# A nanobody against a bacterial acyl carrier protein

A lone tryptophan sits in a loop of this acyl carrier protein from Rhodospirillales, in a site otherwise rich in aspartate and glutamate. The binder is a nanobody, numbered sequentially along its chain. All structures and binding changes here come from computer prediction, with nothing measured at the bench.

Target sequence: MVQKTKAAETPELSQEDIQKIKKIIIERVWVDENEIIPEASLKDDLDFDSLDFIELIMVLEKDFRIHIDNEEMEDIQTVADLYEAVSIRLAQK

Starting binder: QVQLVESGGGLVQAEGSLRLSCLVSGDVSMDNSIGWYRQAPGKQREFVARIFRSGTLLYADSVRGRFTISKDNSKKTLYLQMGSLQPEDTAVYYCRLILRGRYWGQGTQVTVSS

Here is the predicted structure of the unmutated complex.
């Protein structure tokens, strides 16, 4: 794994947190863990429907003790977007 | 209605090659995420290779360097070029198209003898 070396406003998630998110994804949809790459679309690549997505957000909010508002949810399309949303909210705790 | 039909399987000696095809029929774009999976006797179905909607290619570690996934949008066909085949590659190979999680092919048997 190669971390980005450019200046970033959002802290990167720990590997532990990334693995936790991947396990939650696998529990909702049929995918192999290695298919969960940052550029994968939740809907178009990982087979999430609207209910799957809402349930994913609810579980993440509970497990990470964060809140992701409706406007943020609309901007989450890829795995990378999801990681960023969780990372931002964890940094604000 | 979308259908996926795999072909090109067969019996091949170790170190041999095969090319699998998956014909996609129906009113569906070949831009959808599509890939290959396999199931060996007594094992769970596992990921082999995939073309994401973005065009990104991904391979399972066990096949990287030996297998090449590709597609021909005009023929609505997905391919898996398999080289350096080993007995451990013996499995039924399935094509999967991501469109509301519904579309798998019937599978094609690949048997690699030592």

In the starting model, binder Y37, R96 and W104 gather around that tryptophan, target W30. The binder's CDR2 faces the target stretch from E35 to D45, and its CDR3 reaches target D47. Each step mutates the current lead and is compared with it.

## The CDR loops and the acidic patch

Q: Suppose S33->V is introduced into the binder's CDR1. What happens to binding?

A: It likely improves, and this becomes the current lead. Serine touches and hydrogen-bonds to target D45, while valine makes no lasting contact. Binder R50 gains a salt bridge to D45, so removing the hydroxyl may free that carboxylate for a charged partner. Binder T56 also gains a hydrogen bond to target E39, while binder G101 loses its backbone bond to target D47.

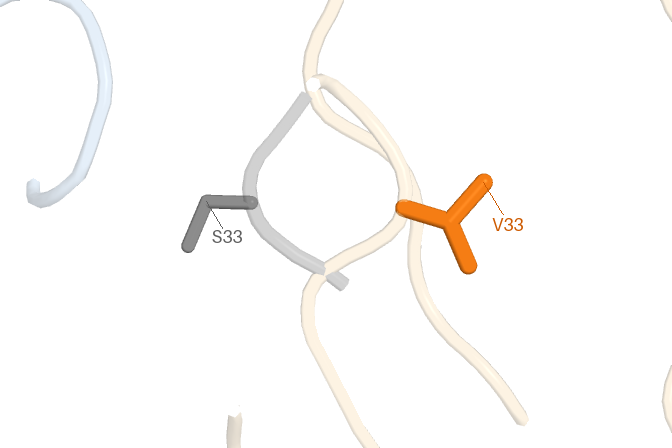
S33->V, with the old binder laid onto the new pose, in a scheme of gray for old side chains, orange for new and blue for target residues, though none is near enough to draw here. Each close-up shows one of several predicted models, with close polar atoms joined by dashes; the discussion ignores those that don't recur across predictions.

Q: Does R50->Y + R53->N + I98->V + G101->A weaken or strengthen the grip?

A: It is predicted to weaken it greatly, and no reliable binding arrangement emerges. CDR2 gives up the arginines that pair with target E35, D44 and D45. Lost charge is a plausible cause, but the CDR3 mutations near target D47 cannot be cleared.

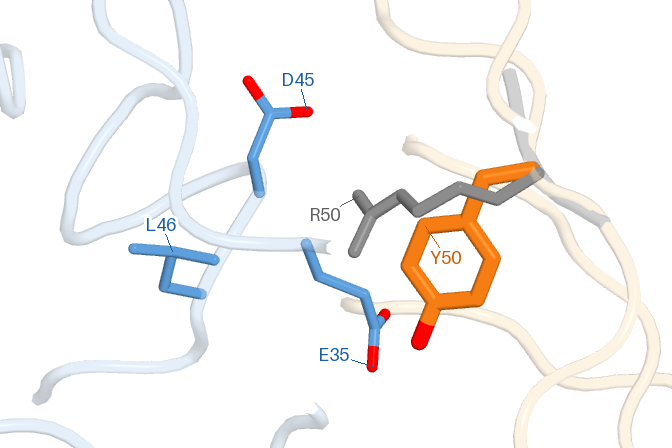
R50->Y, laid onto the earlier pose, with target E35, D45 and L46.

Q: How does binding shift, if at all, with I34->P + R53->M + I98->L + G101->K?

A: Predicted binding shifts upward, and all four mutations join the current lead. Binder M53 gives up the salt bridge to target D44, but lies against D44 and D45 and keeps the backbone hydrogen bond to D45. Binder L98 touches target D47 as isoleucine did, and R100 now reaches target D49. Binder P34 and K101 make no stable contact. This step alone cannot assign the credit.

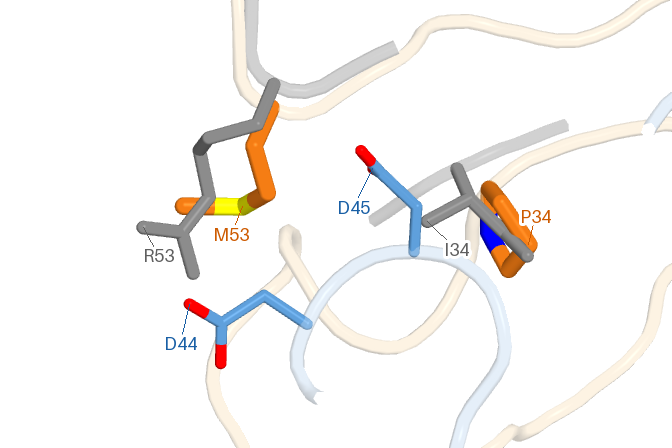
R53->M and I34->P, with target D44 and D45.

Q: Suppose the binder carries R50->N. What follows?

A: Binding probably weakens sharply, and the model cannot place the binder with confidence. Arginine forms salt bridges with target E35 and D45 and hydrogen-bonds to the D45 backbone. Short, neutral asparagine presumably cannot span those acids or offset their charge.

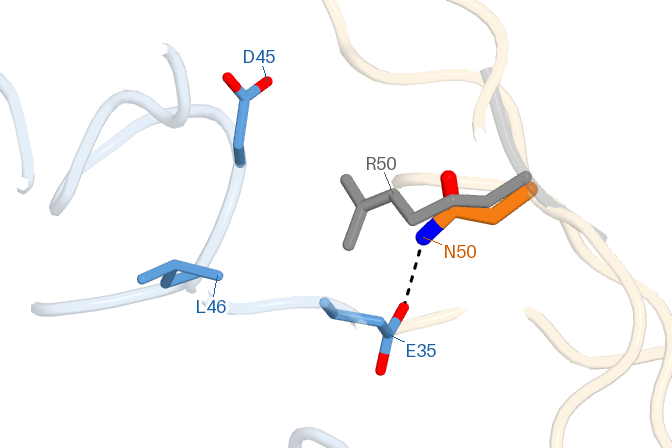
R50->N, with target E35, D45 and L46.

Q: Is the grip looser or tighter with P34->I + F52->L + M53->R + K101->G?

A: Far looser in the prediction, with no dependable docking. Three mutations restore starting residues. The fourth removes the CDR2 ring that rests against target E35, I37, A40 and D45, which makes it a suspect, though an unproven one.

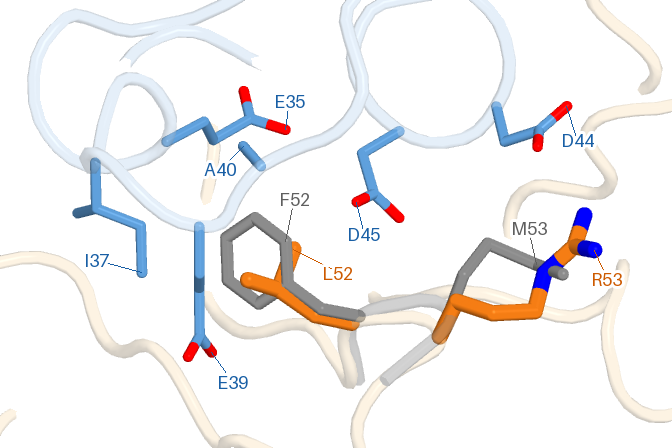
F52->L and M53->R, with target E35, I37, E39, A40, D44 and D45.

Q: Which way does binding move with F52->H + R96->Y + L98->F + L99->V?

A: Computed binding moves steeply downward, and the binder's placement becomes uncertain. Position 52 turns more polar, while CDR3 loses the arginine that hydrogen-bonds to the backbone of target W30 and changes beside target D47. Any of these could contribute.

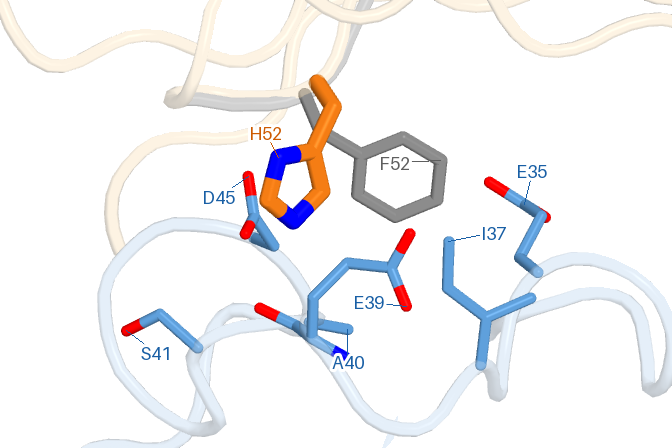
F52->H, laid onto the earlier pose, with target E35, I37, E39, A40, S41 and D45.

## Around target D44, D45 and D47

Q: Suppose M53->R is made by itself. What happens?

A: Binding probably weakens, so methionine stays. Arginine keeps methionine's contacts and restores the salt bridge to target D44. Binder K101 also pairs with target D52, while binder R100 leaves target D49. The contacts do not readily explain the drop, but the comparison suggests methionine contributes to the third step's gain.

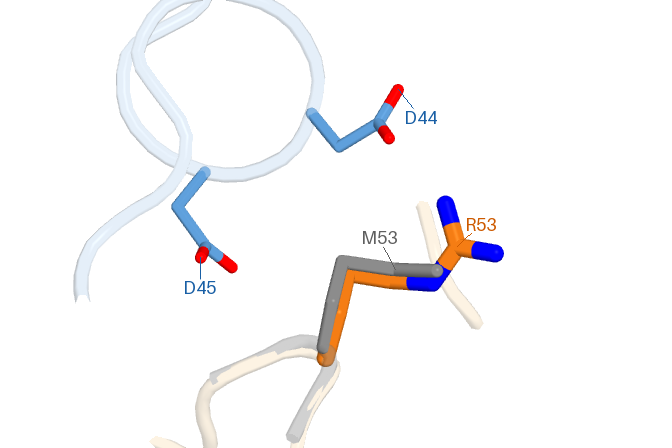
M53->R, with target D44 and D45.

Q: Does F52->Y weaken or strengthen the hold?

A: The model says it weakens it. Tyrosine still meets target I37, A40 and D45, but trades close packing against E35 for a hydrogen bond to its backbone. Binder R50 also loses its snug contact with D45. The added hydroxyl may disturb a fit that suits a nonpolar ring.

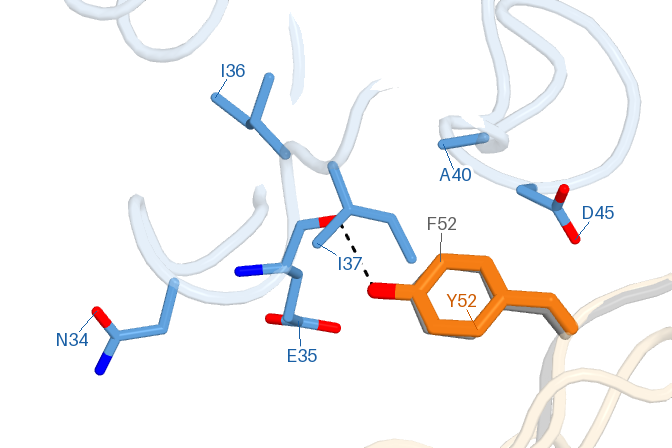
F52->Y, with target N34, E35, I36, I37, A40 and D45.

Q: How does binding respond to L98->K in CDR3?

A: It is expected to fall a long way. Lysine still touches target D47 and adds a hydrogen bond to the D44 backbone. However, binder R96 gains a salt bridge to D47 while losing its bond to the target W30 backbone, and binder R50 no longer nestles against D45. The new charge seems to unsettle useful neighbours.

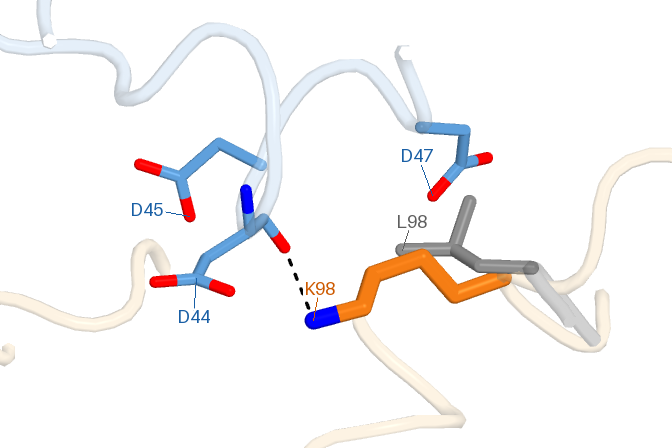
L98->K, with target D44, D45 and D47.

## The patch at target I37 and the loop around W30

Q: Suppose F52->G is introduced. What becomes of binding?

A: It probably weakens greatly, and no convincing complex is found. Glycine has no side chain to cover target I37 and A40, and may also make CDR2 more flexible.

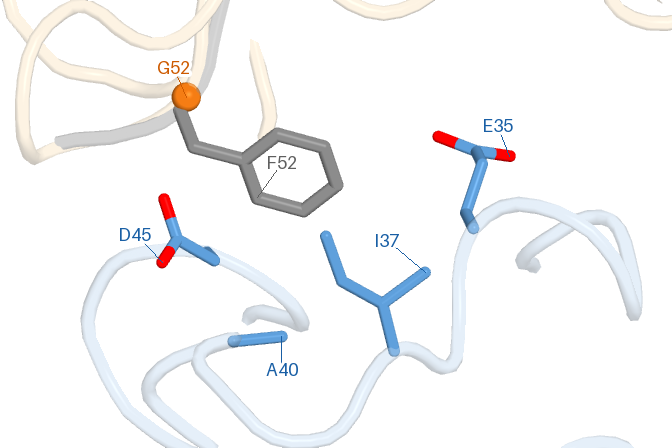
F52->G, laid onto the earlier pose, with target E35, I37, A40 and D45.

Q: Does R50->K + F52->M + M53->F + L98->M loosen or tighten the grip?

A: It loosens it markedly in the model. Binder K50 keeps the salt bridge to target E35 but not to D45, and M52 touches target E39 in place of E35. Binder F53 lies against D44 but no longer D45, while M98 still meets D47. Poorer coverage of D45 may matter, though no mutation is isolated.

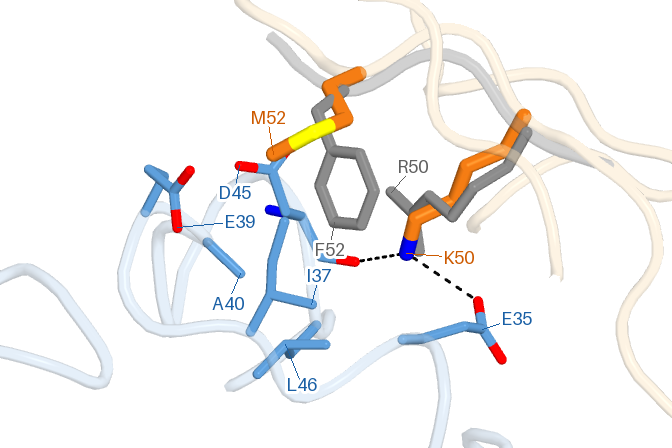
F52->M and R50->K, with target E35, I37, E39, A40, D45 and L46.

Q: What shift, if any, comes with L58->N + L99->K + R100->N + R102->Y?

A: A large predicted drop, with no trustworthy placement. Binder L58 and L99 only graze the target in the current lead, whereas R100 touches target D49 and R102 lies along target V29 and W30. Losing these CDR3 arginines is one possible explanation.

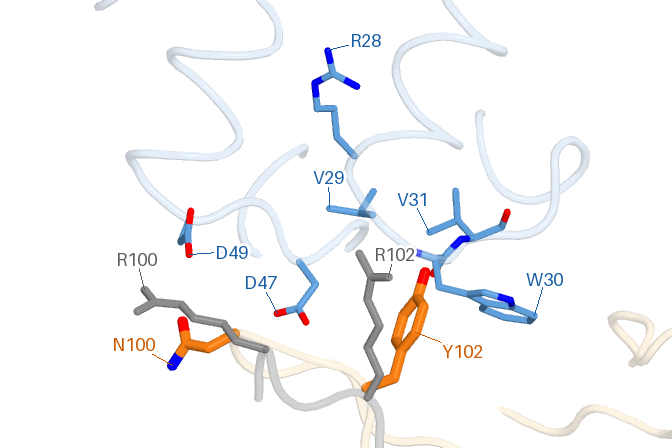
R102->Y and R100->N, laid onto the earlier pose, with target R28, V29, W30, V31, D47 and D49.

Q: Suppose the only mutation is F52->I. What happens?

A: Binding is likely much weaker. Isoleucine keeps target I37 and D45 and picks up E39, but loses E35 and A40. Binder R96 and R100 also slip away from target W30 and D49, respectively. Greasiness alone appears insufficient without the broad, flat ring.

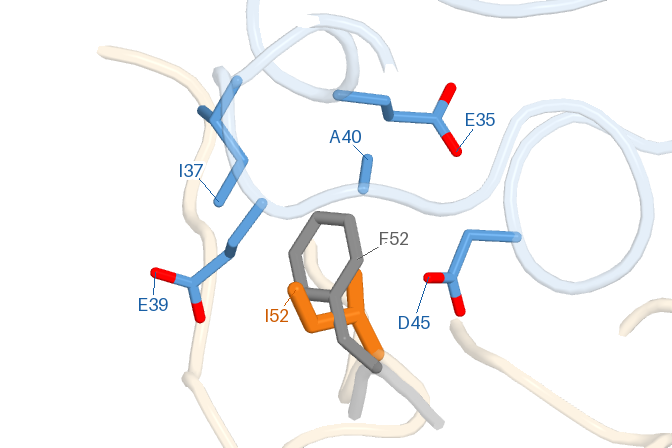
F52->I, with target E35, I37, E39, A40 and D45.

## Across CDR2 and CDR3

Q: Is the hold weaker or stronger with R50->G + L58->Y + R96->K + R102->Y?

A: Much weaker by prediction, and the model settles on no reliable arrangement. Glycine removes the salt bridges to target E35 and D45, and both CDR3 arginines at target W30 are replaced. The earlier asparagine result suggests that losing binder R50 could be enough.

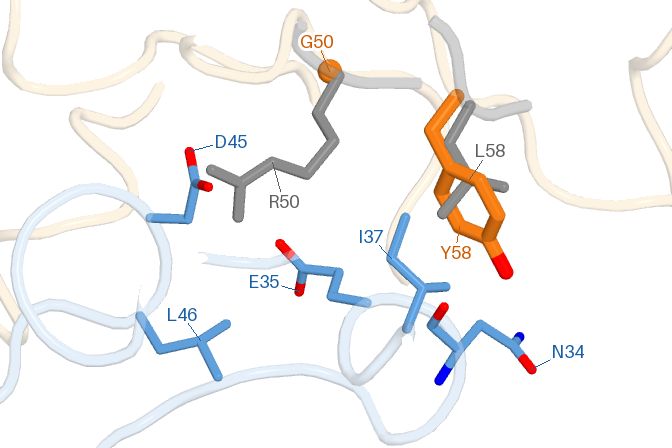
L58->Y and R50->G, laid onto the earlier pose, with target N34, E35, I37, D45 and L46.

Q: Where does binding go with F52->I + M53->R + L98->I + R102->N?

A: Sharply downward, in the computation. Binder I52 keeps only target D45, and N102 merely brushes target W30. Binder R53 adds a hydrogen bond to the target D44 backbone, and I98 still touches D47. The result fits the predicted losses from the first two mutations tested singly.

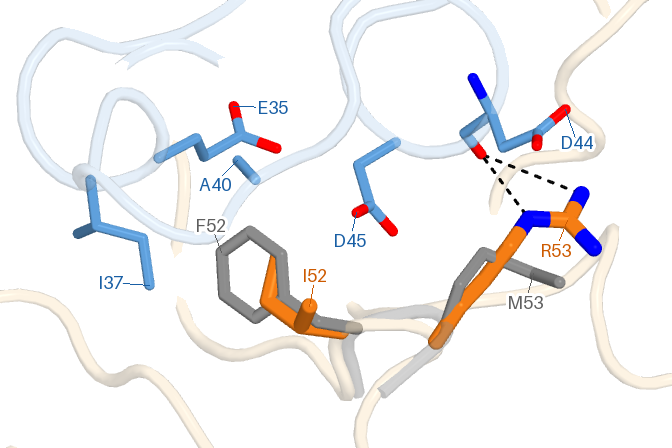
F52->I and M53->R, with target E35, I37, A40, D44 and D45.

Q: Suppose R50->H is introduced. What happens to binding?

A: It probably weakens severely, leaving the binder's position unresolved. Histidine is shorter than arginine and mostly uncharged at neutral pH, so it seems ill suited to bridging target E35 and D45.

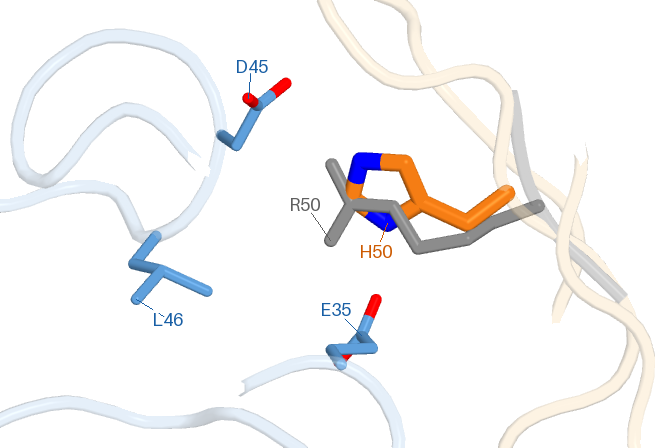
R50->H, with target E35, D45 and L46.

## The whole interface

The best design comes from the third step and carries S33->V + I34->P + R53->M + I98->L + G101->K. It is predicted to bind better than the start, with moderate confidence in the modelled interface.

Final binder: QVQLVESGGGLVQAEGSLRLSCLVSGDVSMDNVPGWYRQAPGKQREFVARIFMSGTLLYADSVRGRFTISKDNSKKTLYLQMGSLQPEDTAVYYCRLLLRKRYWGQGTQVTVSS

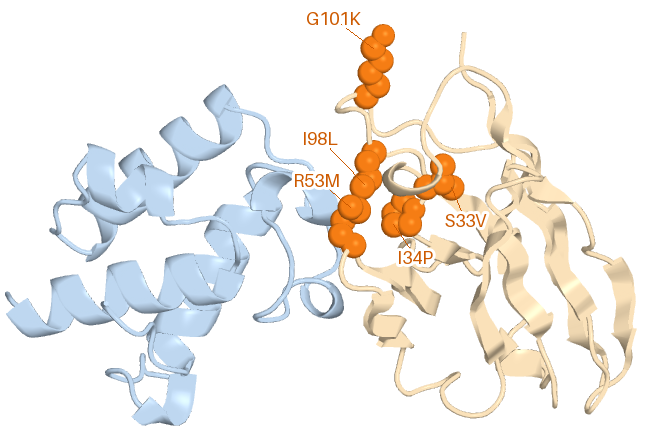
The final complex, with the target pale blue, the binder pale orange and side chains that differ from the start as orange spheres.

The predictions favor arginine at binder position 50, spanning target E35 and D45, and phenylalanine at 52, covering target I37 and A40. Every design replacing either fares worse. They also favor valine over serine at 33, methionine over arginine at 53, and leucine over lysine at 98.

Binder Y37, R96, R102 and W104 surround target W30, while binder F47 meets target D32 and R100 meets D49. None is tested singly, so the case for keeping them rests mainly on modelled contacts.

The models argue against a short, neutral residue at 50, a smaller or more polar one at 52, and adding positive charge simply because the target is acidic. At 53 and 98, an uncharged, hydrophobic side chain is predicted to serve better.